# Reshaping a nanobody's interface with RelE

The target is RelE, the mRNA-degrading toxin of the bacterial RelBE toxin-antitoxin system.

Target sequence: MSFEIIAIDEFQKELKKLLKKYPSLKEEIFQLGNSLMENPKQGKPIGKDCYKIRLQIKSKGKGKSSGGRIITHVFFSGQTVFLLTIYDKSEKENISEVRINELLKKLKI

Starting nanobody, numbered sequentially along the chain: QLQLVESGGGLVQAGGSMRLSCAASGSIGNYNMGWHRQAPGKQRELVAAILADLTIYDDSVKGRFTISRDNTKNTVYLQMNSLKVEDTAVYYCARSSGGAGSSEYWGQGTQVTVSS

Folding the sequences together gives this model.
């Protein structure tokens, strides 16, 4: 049984910003969606059924330098993975627990 | 094993429209589906993707191209409007691999040629 993927407005807004700066990121997002349907608990658990997933951000296509982070929330009883936000680690060191809680309040569950 | 077959390509004048279809041999469900293109001498690049309620477009096609799907026909579409000569490429339908050990699936491609 596979999970449904929902990108909340914050994720879509932040993704649009990053895609203008890092066009290759669209390929990484394309690959991620199906992985999450089959394996919703990907990434580092960070509490409250949230996970932090590392993505490559490439300027030239060959570097494997880390750079992108996605925060997810897995709603197990509704079989849904929410994509909460995305950020560039080189521009933002961490996302605060306060901000994660704010994003969780926006979920329609 | 999933097979993807693209159709609808051909020759079109600049400013014209064309709709590509990608017929899948099995259910595409909620899978992340996309269109890539490869112009002569260039690397293949993602043009559009659809993941549930999220659509993603390359900036060069935003506002002109629309990806959609019809799960009852197991088909993904790419509506291309206001075509430009630089849109000339082979267009490939794909389902993303989904992670380690998963297979990605690609069609054989359909040629789109935009003449001035």
């Amino acid at each position: 049984m596979s999970f449904e993927i929902i990108a909340i407005d914050e994720f879509q807004k932040e993704l649009k910003k990053l895609l203008k700066k890092y066009p290759s990121l669209k390929e990484e997002i394309f690959q991620l969606g199906n992985s999450l349907m089959e394996n919703p608990k990907q990434g580092k658990p960070i509490g409250k059924d949230c996970y932090k997933i590392r993505l490559q951000i490439k300027s030239k296509g060959k570097g494997k330098s880390s750079g992108g982070r996605i925060i997810t929330h897995v709603f197990f009883s509704g079989q849904t993975v929410f994509l909460l936000t995305i950020y560039d680690k080189s521009e933002k060191e961490n996302i605060s627990e306060v901000r994660i809680n704010e994003l969780l309040k926006k979920l329609k569950i | 094993q999933l097979q993807l077959v693209e159709s609808g390509g051909g020759l079109v004048q600049a400013g014209g429209s064309m709709r590509l279809s990608c017929a899948a041999s099995g259910s595409i469900g909620n899978y992340n589906m996309g269109w890539h293109r490869q112009a002569p001498g260039k690397q293949r690049e993602l043009v559009a993707a659809i993941l549930a309620d999220l659509t993603i477009y390359d900036d060069s096609v935003k506002g002109r191209f629309t990806i959609s799907r019809d799960n009852t026909k197991n088909t993904v579409y790419l509506q291309m409007n206001s075509l430009k000569v630089e849109d000339t490429a082979v267009y490939y339908c794909a389902r993303s691999s989904g992670g380690a050990g998963s297979s990605e699936y690609w069609g054989q491609g359909t040629q789109v040629t935009v003449s001035s």

All structures and binding outcomes here are computed predictions, with no experimental measurements behind them.

## CDR3, CDR1 and the RelE helix

The first design changes Gly98 to Thr in the nanobody's CDR3, where glycine only grazes RelE's Asn34 and Ser35. Predicted affinity improves, and this becomes the current lead. Threonine rests against the target's Asn34 and Glu38, probably adding useful contact with their helix, although the binder's Asn30 and Ala49 lose some packing.

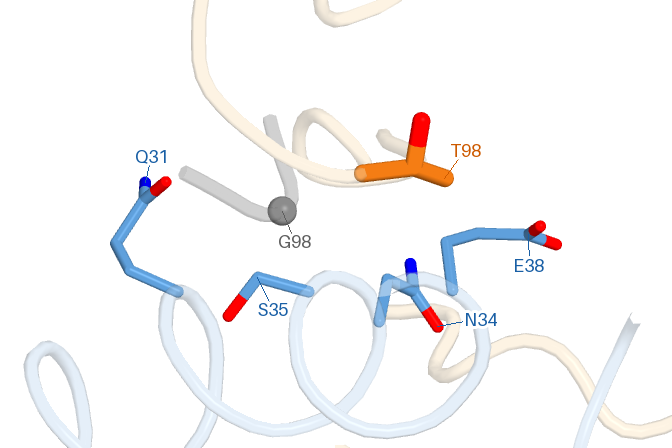
Gly98 to Thr, with the old residue in gray, the new one in orange, and RelE's Gln31, Asn34, Ser35 and Glu38 in blue. The close-ups each come from a single predicted structure, whose polar contacts are dashed; the text counts only contacts that most of the models share.

Next comes Asn30 to Gly in CDR1, where asparagine now just brushes RelE's Met37. With this substitution, affinity is expected to fall sharply, so the lead stands. Glycine makes faint contact with the target's Ile5 and Met37, and the contacts do not explain so large a drop.

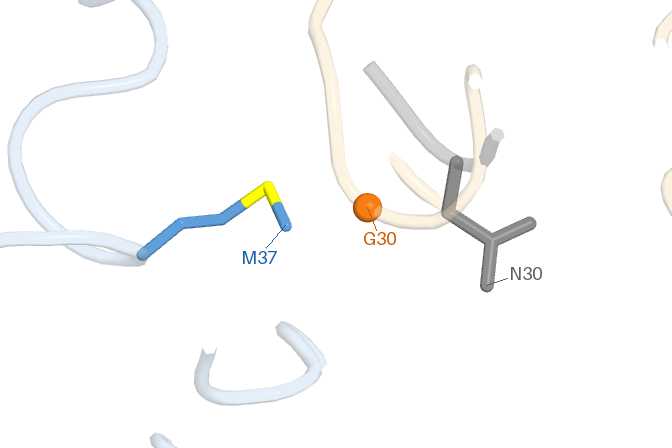
Asn30 to Gly beside RelE's Met37.

Gly34 to Glu alters a CDR1 residue that lightly touches RelE's Phe30. The variant is predicted to bind far less tightly than the current lead and is dropped. It has no reliable modelled pose, perhaps because a charged side chain fits poorly beside that aromatic ring.

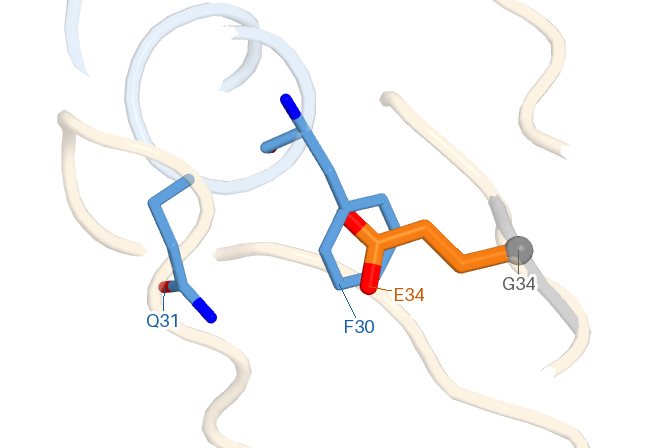
Gly34 to Glu, laid onto the earlier design's pose, with RelE's Phe30 and Gln31.

## Side-chain packing in the CDR loops

In CDR2, Leu54 to Met replaces a side chain lying against RelE's Gln12 and Leu15. This variant is a stronger predicted binder and becomes the current lead. Methionine keeps those neighbors and also reaches the target's Ala7 and Phe11. Its longer, flexible chain plausibly fits better into this largely nonpolar spot between strand and helix.

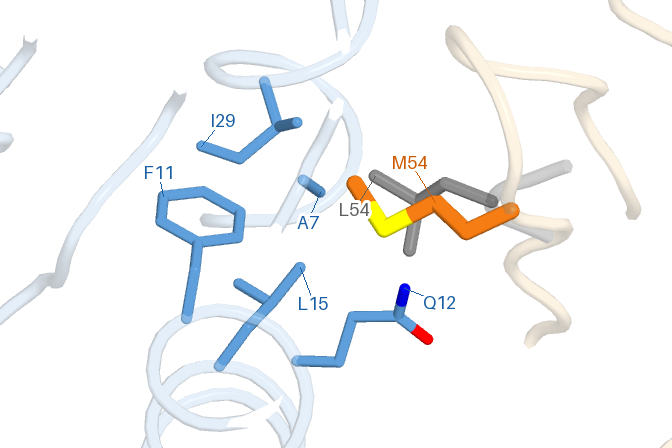
Leu54 to Met among RelE's Ala7, Phe11, Gln12, Leu15 and Ile29.

Tyr31 to Val changes a CDR1 residue that sits against RelE's Asn34 and Met37 and hydrogen-bonds to its Glu38. The substitution is a large loss for predicted binding and is not kept. No dependable pose emerges. Valine probably lacks the reach to cover this surface, and it has no hydroxyl to offer the glutamate.

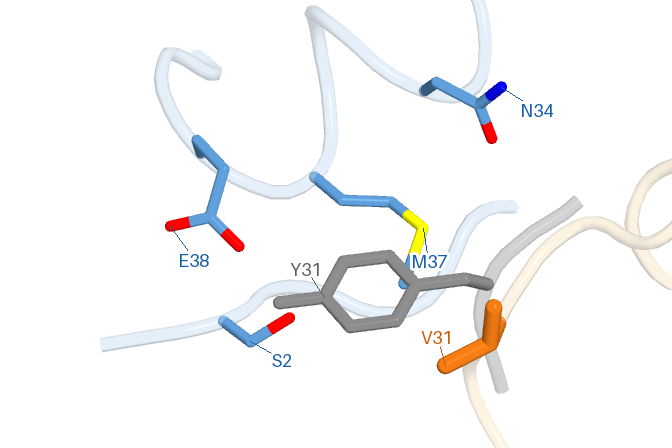
Tyr31 to Val with RelE's Ser2, Asn34, Met37 and Glu38.

Leu51 to Val shortens a CDR2 side chain touching RelE's Ile29 and Phe30. Its computed effect is to leave binding about as it is, and the lead keeps leucine. Valine touches the same residues, suggesting that a smaller hydrophobic group suffices. Elsewhere, the binder's Asn32 regains a hydrogen bond to the backbone of RelE's Phe30, while its Tyr31 loses the one to RelE's Glu38.

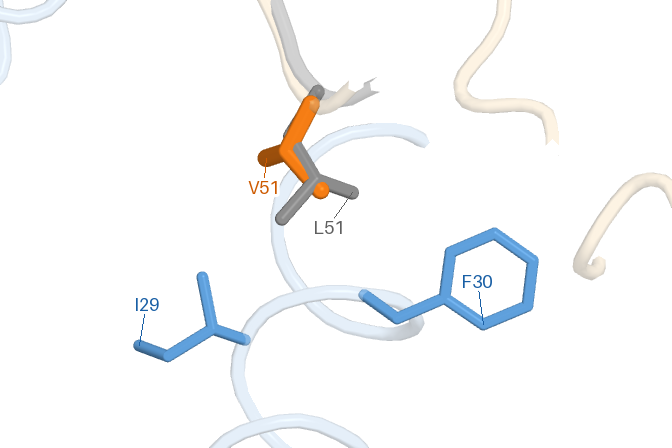
Leu51 to Val beside RelE's Ile29 and Phe30.

Gly34 to Val puts a nonpolar group at the CDR1 position that skims RelE's Phe30. Predicted affinity worsens greatly, and glycine stays. The variant cannot be placed on the target with confidence. Since glutamate and valine both fare badly, lack of room or a need for glycine's backbone freedom seems likelier than charge alone.

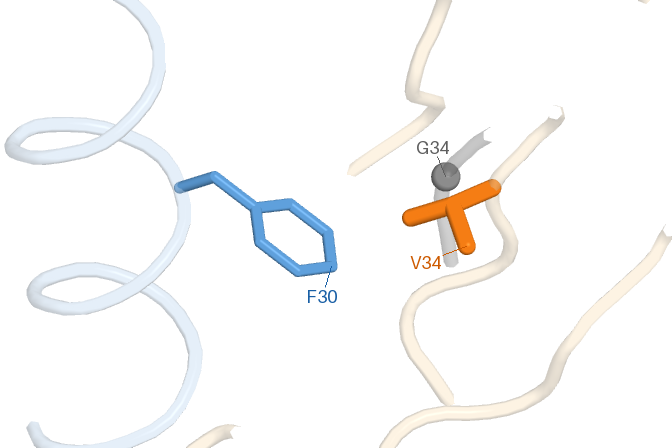
Gly34 to Val next to RelE's Phe30.

Tyr31 to Thr swaps out the CDR1 ring that meets RelE's Asn34 and Met37 and bonds through its hydroxyl to the target's Glu38. With threonine, affinity is expected to drop steeply, so tyrosine remains. Again there is no trustworthy pose. A hydroxyl on a short side chain is apparently insufficient, which points to tyrosine's length and broad ring.

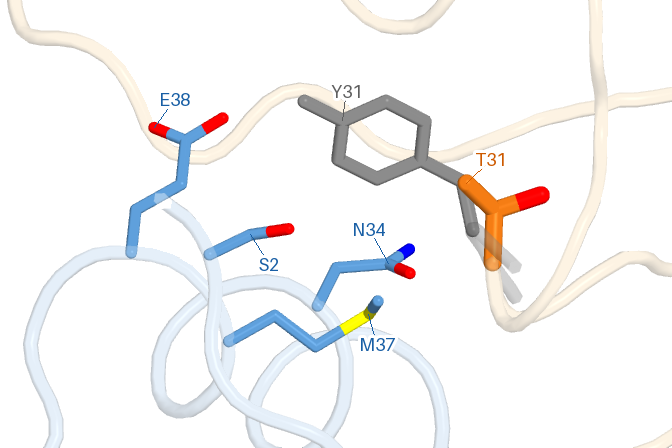
Tyr31 to Thr with RelE's Ser2, Asn34, Met37 and Glu38.

The next design pairs Leu51 to Trp in CDR2 with Thr98 to Tyr in CDR3. The leucine contacts RelE's Ile29 and Phe30, and the threonine its Glu38. The pair is predicted to bind much less tightly than the current lead and is discarded. No convincing pose is found. Crowding by the large rings is plausible, but neither can be singled out.

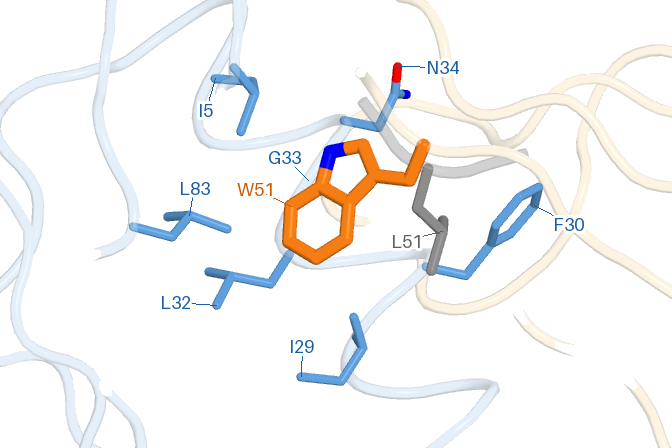
Leu51 to Trp among RelE's Ile5, Ile29, Phe30, Leu32, Gly33, Asn34 and Leu83.

## CDR2 at RelE's strand and Lys26

Ala52 to Gly and Asp53 to Asn arrive together in CDR2. The alanine leans on RelE's Ile5, while the aspartate touches its Ile6 and hydrogen-bonds to the backbone of its Ala7. This variant is modelled as a stronger binder and becomes the current lead.

Asparagine keeps the aspartate's contacts and adds packing against the target's Ala7, while glycine eases away from its Ile5. A neutral amide may suit this nonpolar strand better than a charge, or glycine may let the loop settle. Their contributions cannot be separated.

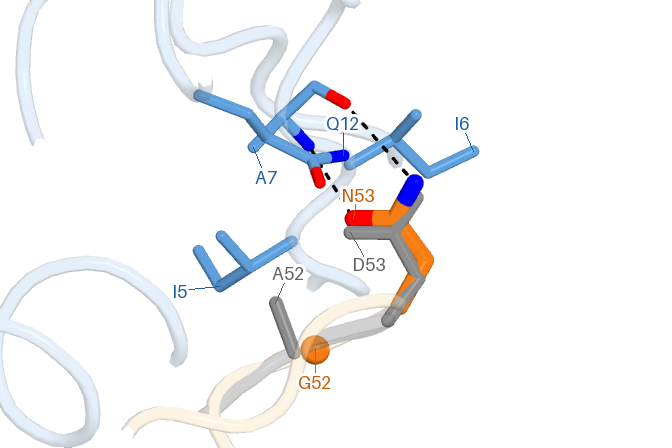
Asp53 to Asn and Ala52 to Gly with RelE's Ile5, Ile6, Ala7 and Gln12.

Also in CDR2, Gly52 to Glu is combined with Asp58 to Gly. The original glycine hardly touches RelE's Ile5, and the aspartate forms a salt bridge with its Lys26. The combination is a heavy loss for predicted binding, leaving the lead unchanged. With no reliable pose, the cause is uncertain: it could be the missing charge partner for lysine, the new charge beside the strand, or both.

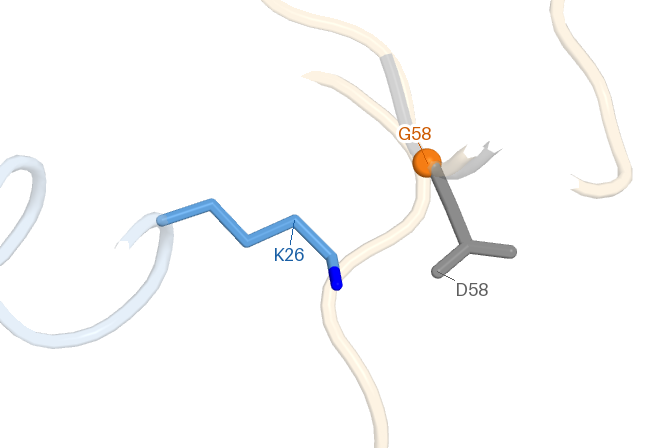
Asp58 to Gly, laid onto the earlier design's pose, with RelE's Lys26.

Asp58 to Pro changes only the binder's salt-bridge partner for RelE's Lys26. Its modelled effect is to weaken binding greatly, so aspartate is retained. Proline still touches the lysine but cannot pair with its charge, and the binder's Tyr31 and Ser96 lose contacts along the helix. Both designs lacking this aspartate fare poorly, suggesting that the salt bridge matters, though proline may also strain the backbone.

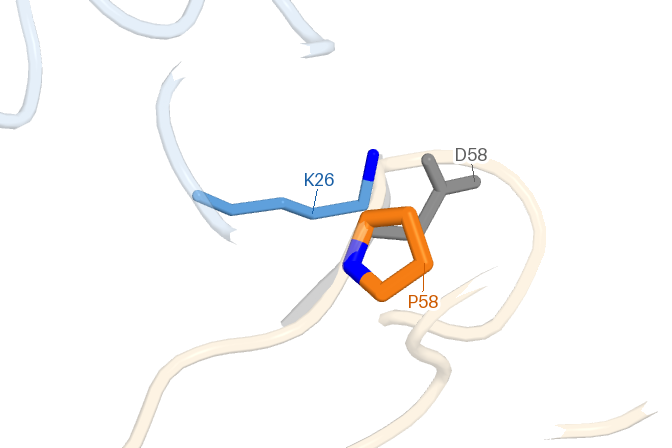
Asp58 to Pro beside RelE's Lys26.

## The loops around RelE's Phe30 and Asn34

One design combines Leu51 to Asn in CDR2 with Arg95 to His, Ser96 to Gly and Ser97 to Gly in CDR3. The leucine contacts RelE's Ile29. The binder's Ser96 lies against the target's Phe30 and Gln31, hydrogen-bonding to the former's backbone and to RelE's Asn34, while the arginine and the other serine only skim the helix. Predicted affinity worsens sharply, and none of these substitutions is kept.

The nanobody shifts position. Histidine has no steady contact, the other new residues touch only lightly, and the binder's Tyr31 loses its bond to RelE's Glu38. A polar residue at a hydrophobic site and a floppier CDR3 could both contribute.

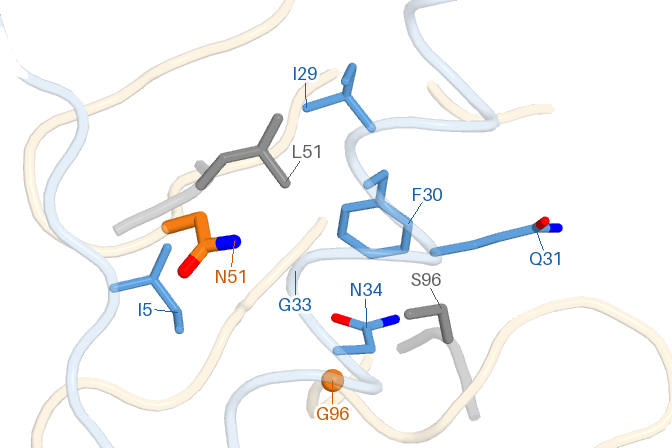
Leu51 to Asn and Ser96 to Gly with RelE's Ile5, Ile29, Phe30, Gln31, Gly33 and Asn34.

Another design spans all three loops with Asn32 to Pro, Leu51 to Val, Ser96 to Gly and Thr98 to Gly. In the lead, the asparagine touches RelE's Asn34 and bonds to it through its own backbone. The leucine meets the target's Ile29, the serine its Phe30, Gln31 and Asn34, and the threonine its Glu38. The variant is expected to bind more tightly and takes over as the current lead.

Proline nestles against RelE's Phe30, Gly33 and Asn34, and valine meets the same phenylalanine. The binder's Gly96 keeps a backbone hydrogen bond to RelE's Asn34, while its restored Gly98 makes little contact. Hydrogen bonds also appear from the binder's Asn30 to the backbone of RelE's Phe3, and from the binder's Ser97 backbone to RelE's Gln31. Proline may steady CDR1 against the helix, but the gain belongs to the whole set.

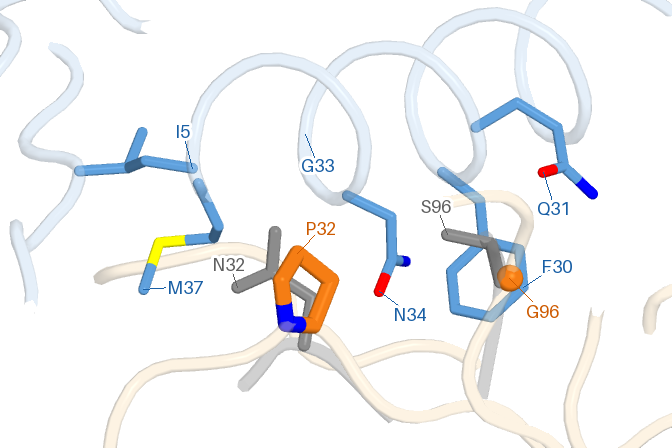
Asn32 to Pro and Ser96 to Gly with RelE's Ile5, Phe30, Gln31, Gly33, Asn34 and Met37.

Met54 to His in CDR2 comes with Gly96 to Ser in CDR3. Methionine sits among RelE's Ala7, Phe11, Gln12 and Leu15, and the glycine backbone bonds to its Asn34. This variant is a weaker predicted binder and is set aside. Histidine hydrogen-bonds to the target's Gln12 but gives up the nonpolar neighbors. Serine adds contact with RelE's Phe30, while the binder's Ser97 loses its bond to RelE's Gln31. Lost hydrophobic packing is a likely cause, though it is not isolated.

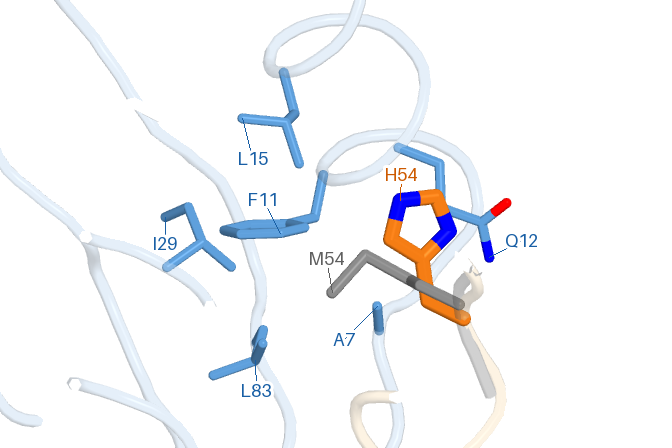
Met54 to His among RelE's Ala7, Phe11, Gln12, Leu15, Ile29 and Leu83.

## CDR contacts near RelE's N-terminus and helix

Gly52 to His in CDR2 is paired with Arg95 to Gln in CDR3. The glycine brushes RelE's Ile5, and the arginine its Phe30, Asn34 and Glu38. Together they are a large loss for computed binding, so the lead holds. Histidine lies against the target's Glu4 and Ile5 and bonds to the latter's backbone, while glutamine just grazes RelE's Phe30. Despite some gains elsewhere, the binder's Asn30 loses its bond to RelE's Phe3, and its Met54 leaves RelE's Leu15. These trades do not clearly explain the size of the drop.

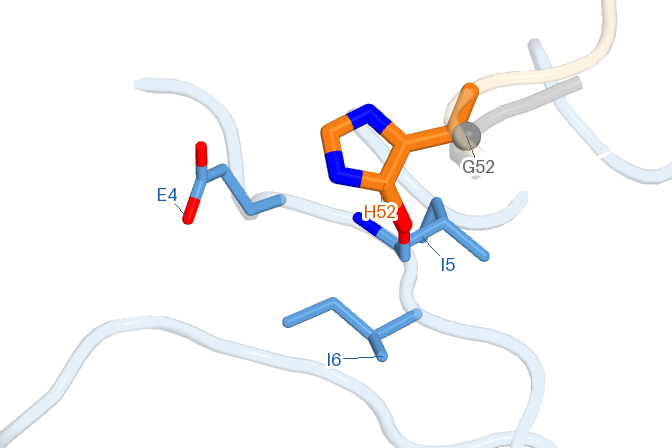
Gly52 to His with RelE's Glu4, Ile5 and Ile6.

Tyr57 to Met changes a CDR2 residue in slight contact with RelE's Lys26. Its predicted effect is to leave binding roughly unchanged, and the lead keeps tyrosine. Methionine makes no consistent contact, so this position probably contributes little to the interface.

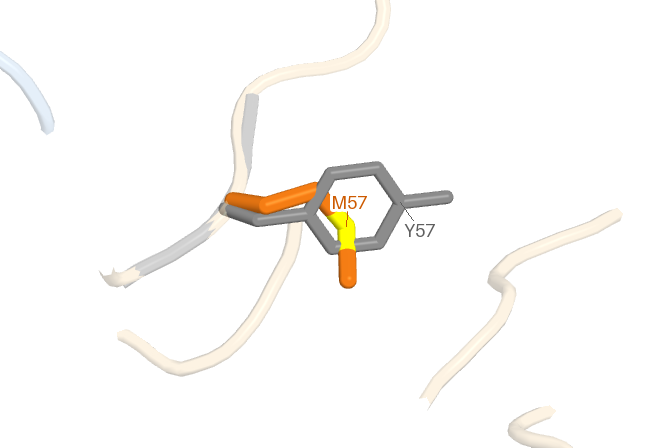
Tyr57 to Met, with no RelE residue close enough to be drawn.

Asn30 to Gly is now tried in a CDR1 where asparagine bonds to the backbone of RelE's Phe3 and rests on its Glu4 and Met37. Predicted affinity is roughly maintained, and the lead stays as it is. Glycine only brushes the target's Phe3 and Met37. The contacts do not explain why this substitution was so costly earlier. One possibility is that the binder's Pro32 now stiffens the loop enough to tolerate it.

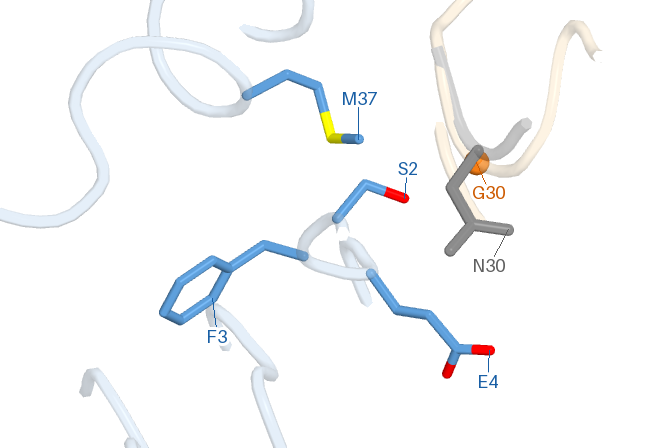
Asn30 to Gly with RelE's Ser2, Phe3, Glu4 and Met37.

## The whole interface

The best design carries Asn32 to Pro, Leu51 to Val, Ala52 to Gly, Asp53 to Asn, Leu54 to Met and Ser96 to Gly. It is predicted to bind far better than the starting nanobody.

Its sequence: QLQLVESGGGLVQAGGSMRLSCAASGSIGNYPMGWHRQAPGKQRELVAAIVGNMTIYDDSVKGRFTISRDNTKNTVYLQMNSLKVEDTAVYYCARGSGGAGSSEYWGQGTQVTVSS

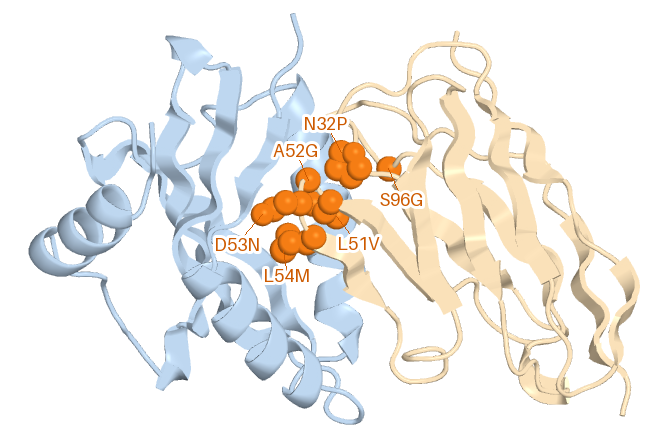
The final complex, with RelE in pale blue, the nanobody in pale orange, and side chains that differ from the start as orange spheres.

The predictions favor a binder that covers RelE's nonpolar surfaces with well-fitted side chains. The clearest case is flexible Met54, reaching the target's Ala7, Phe11 and Leu15. Around RelE's Phe30, the best binder uses compact Pro32, Ala49 and Val51, although leucine and valine do about equally well at 51 when compared directly.

Among the binder's polar contacts, the predictions favor a long aromatic Tyr31 facing RelE's Met37 and Glu38, and an acidic Asp58 facing its Lys26. Further hydrogen bonds run from the binder's Asn53 to the backbone of RelE's Ala7, from its Gly96 and Ser97 backbones to RelE's Asn34 and Gln31, and from its untested framework His36 to RelE's Glu27.

The predictions argue against adding a side chain at the binder's Gly34, shortening its Tyr31 or removing the charge at its position 58. More tentatively, since these substitutions came in combinations, they disfavor bulky or polar residues at binder position 51, large ones at 52, histidine at 54 and replacing Arg95.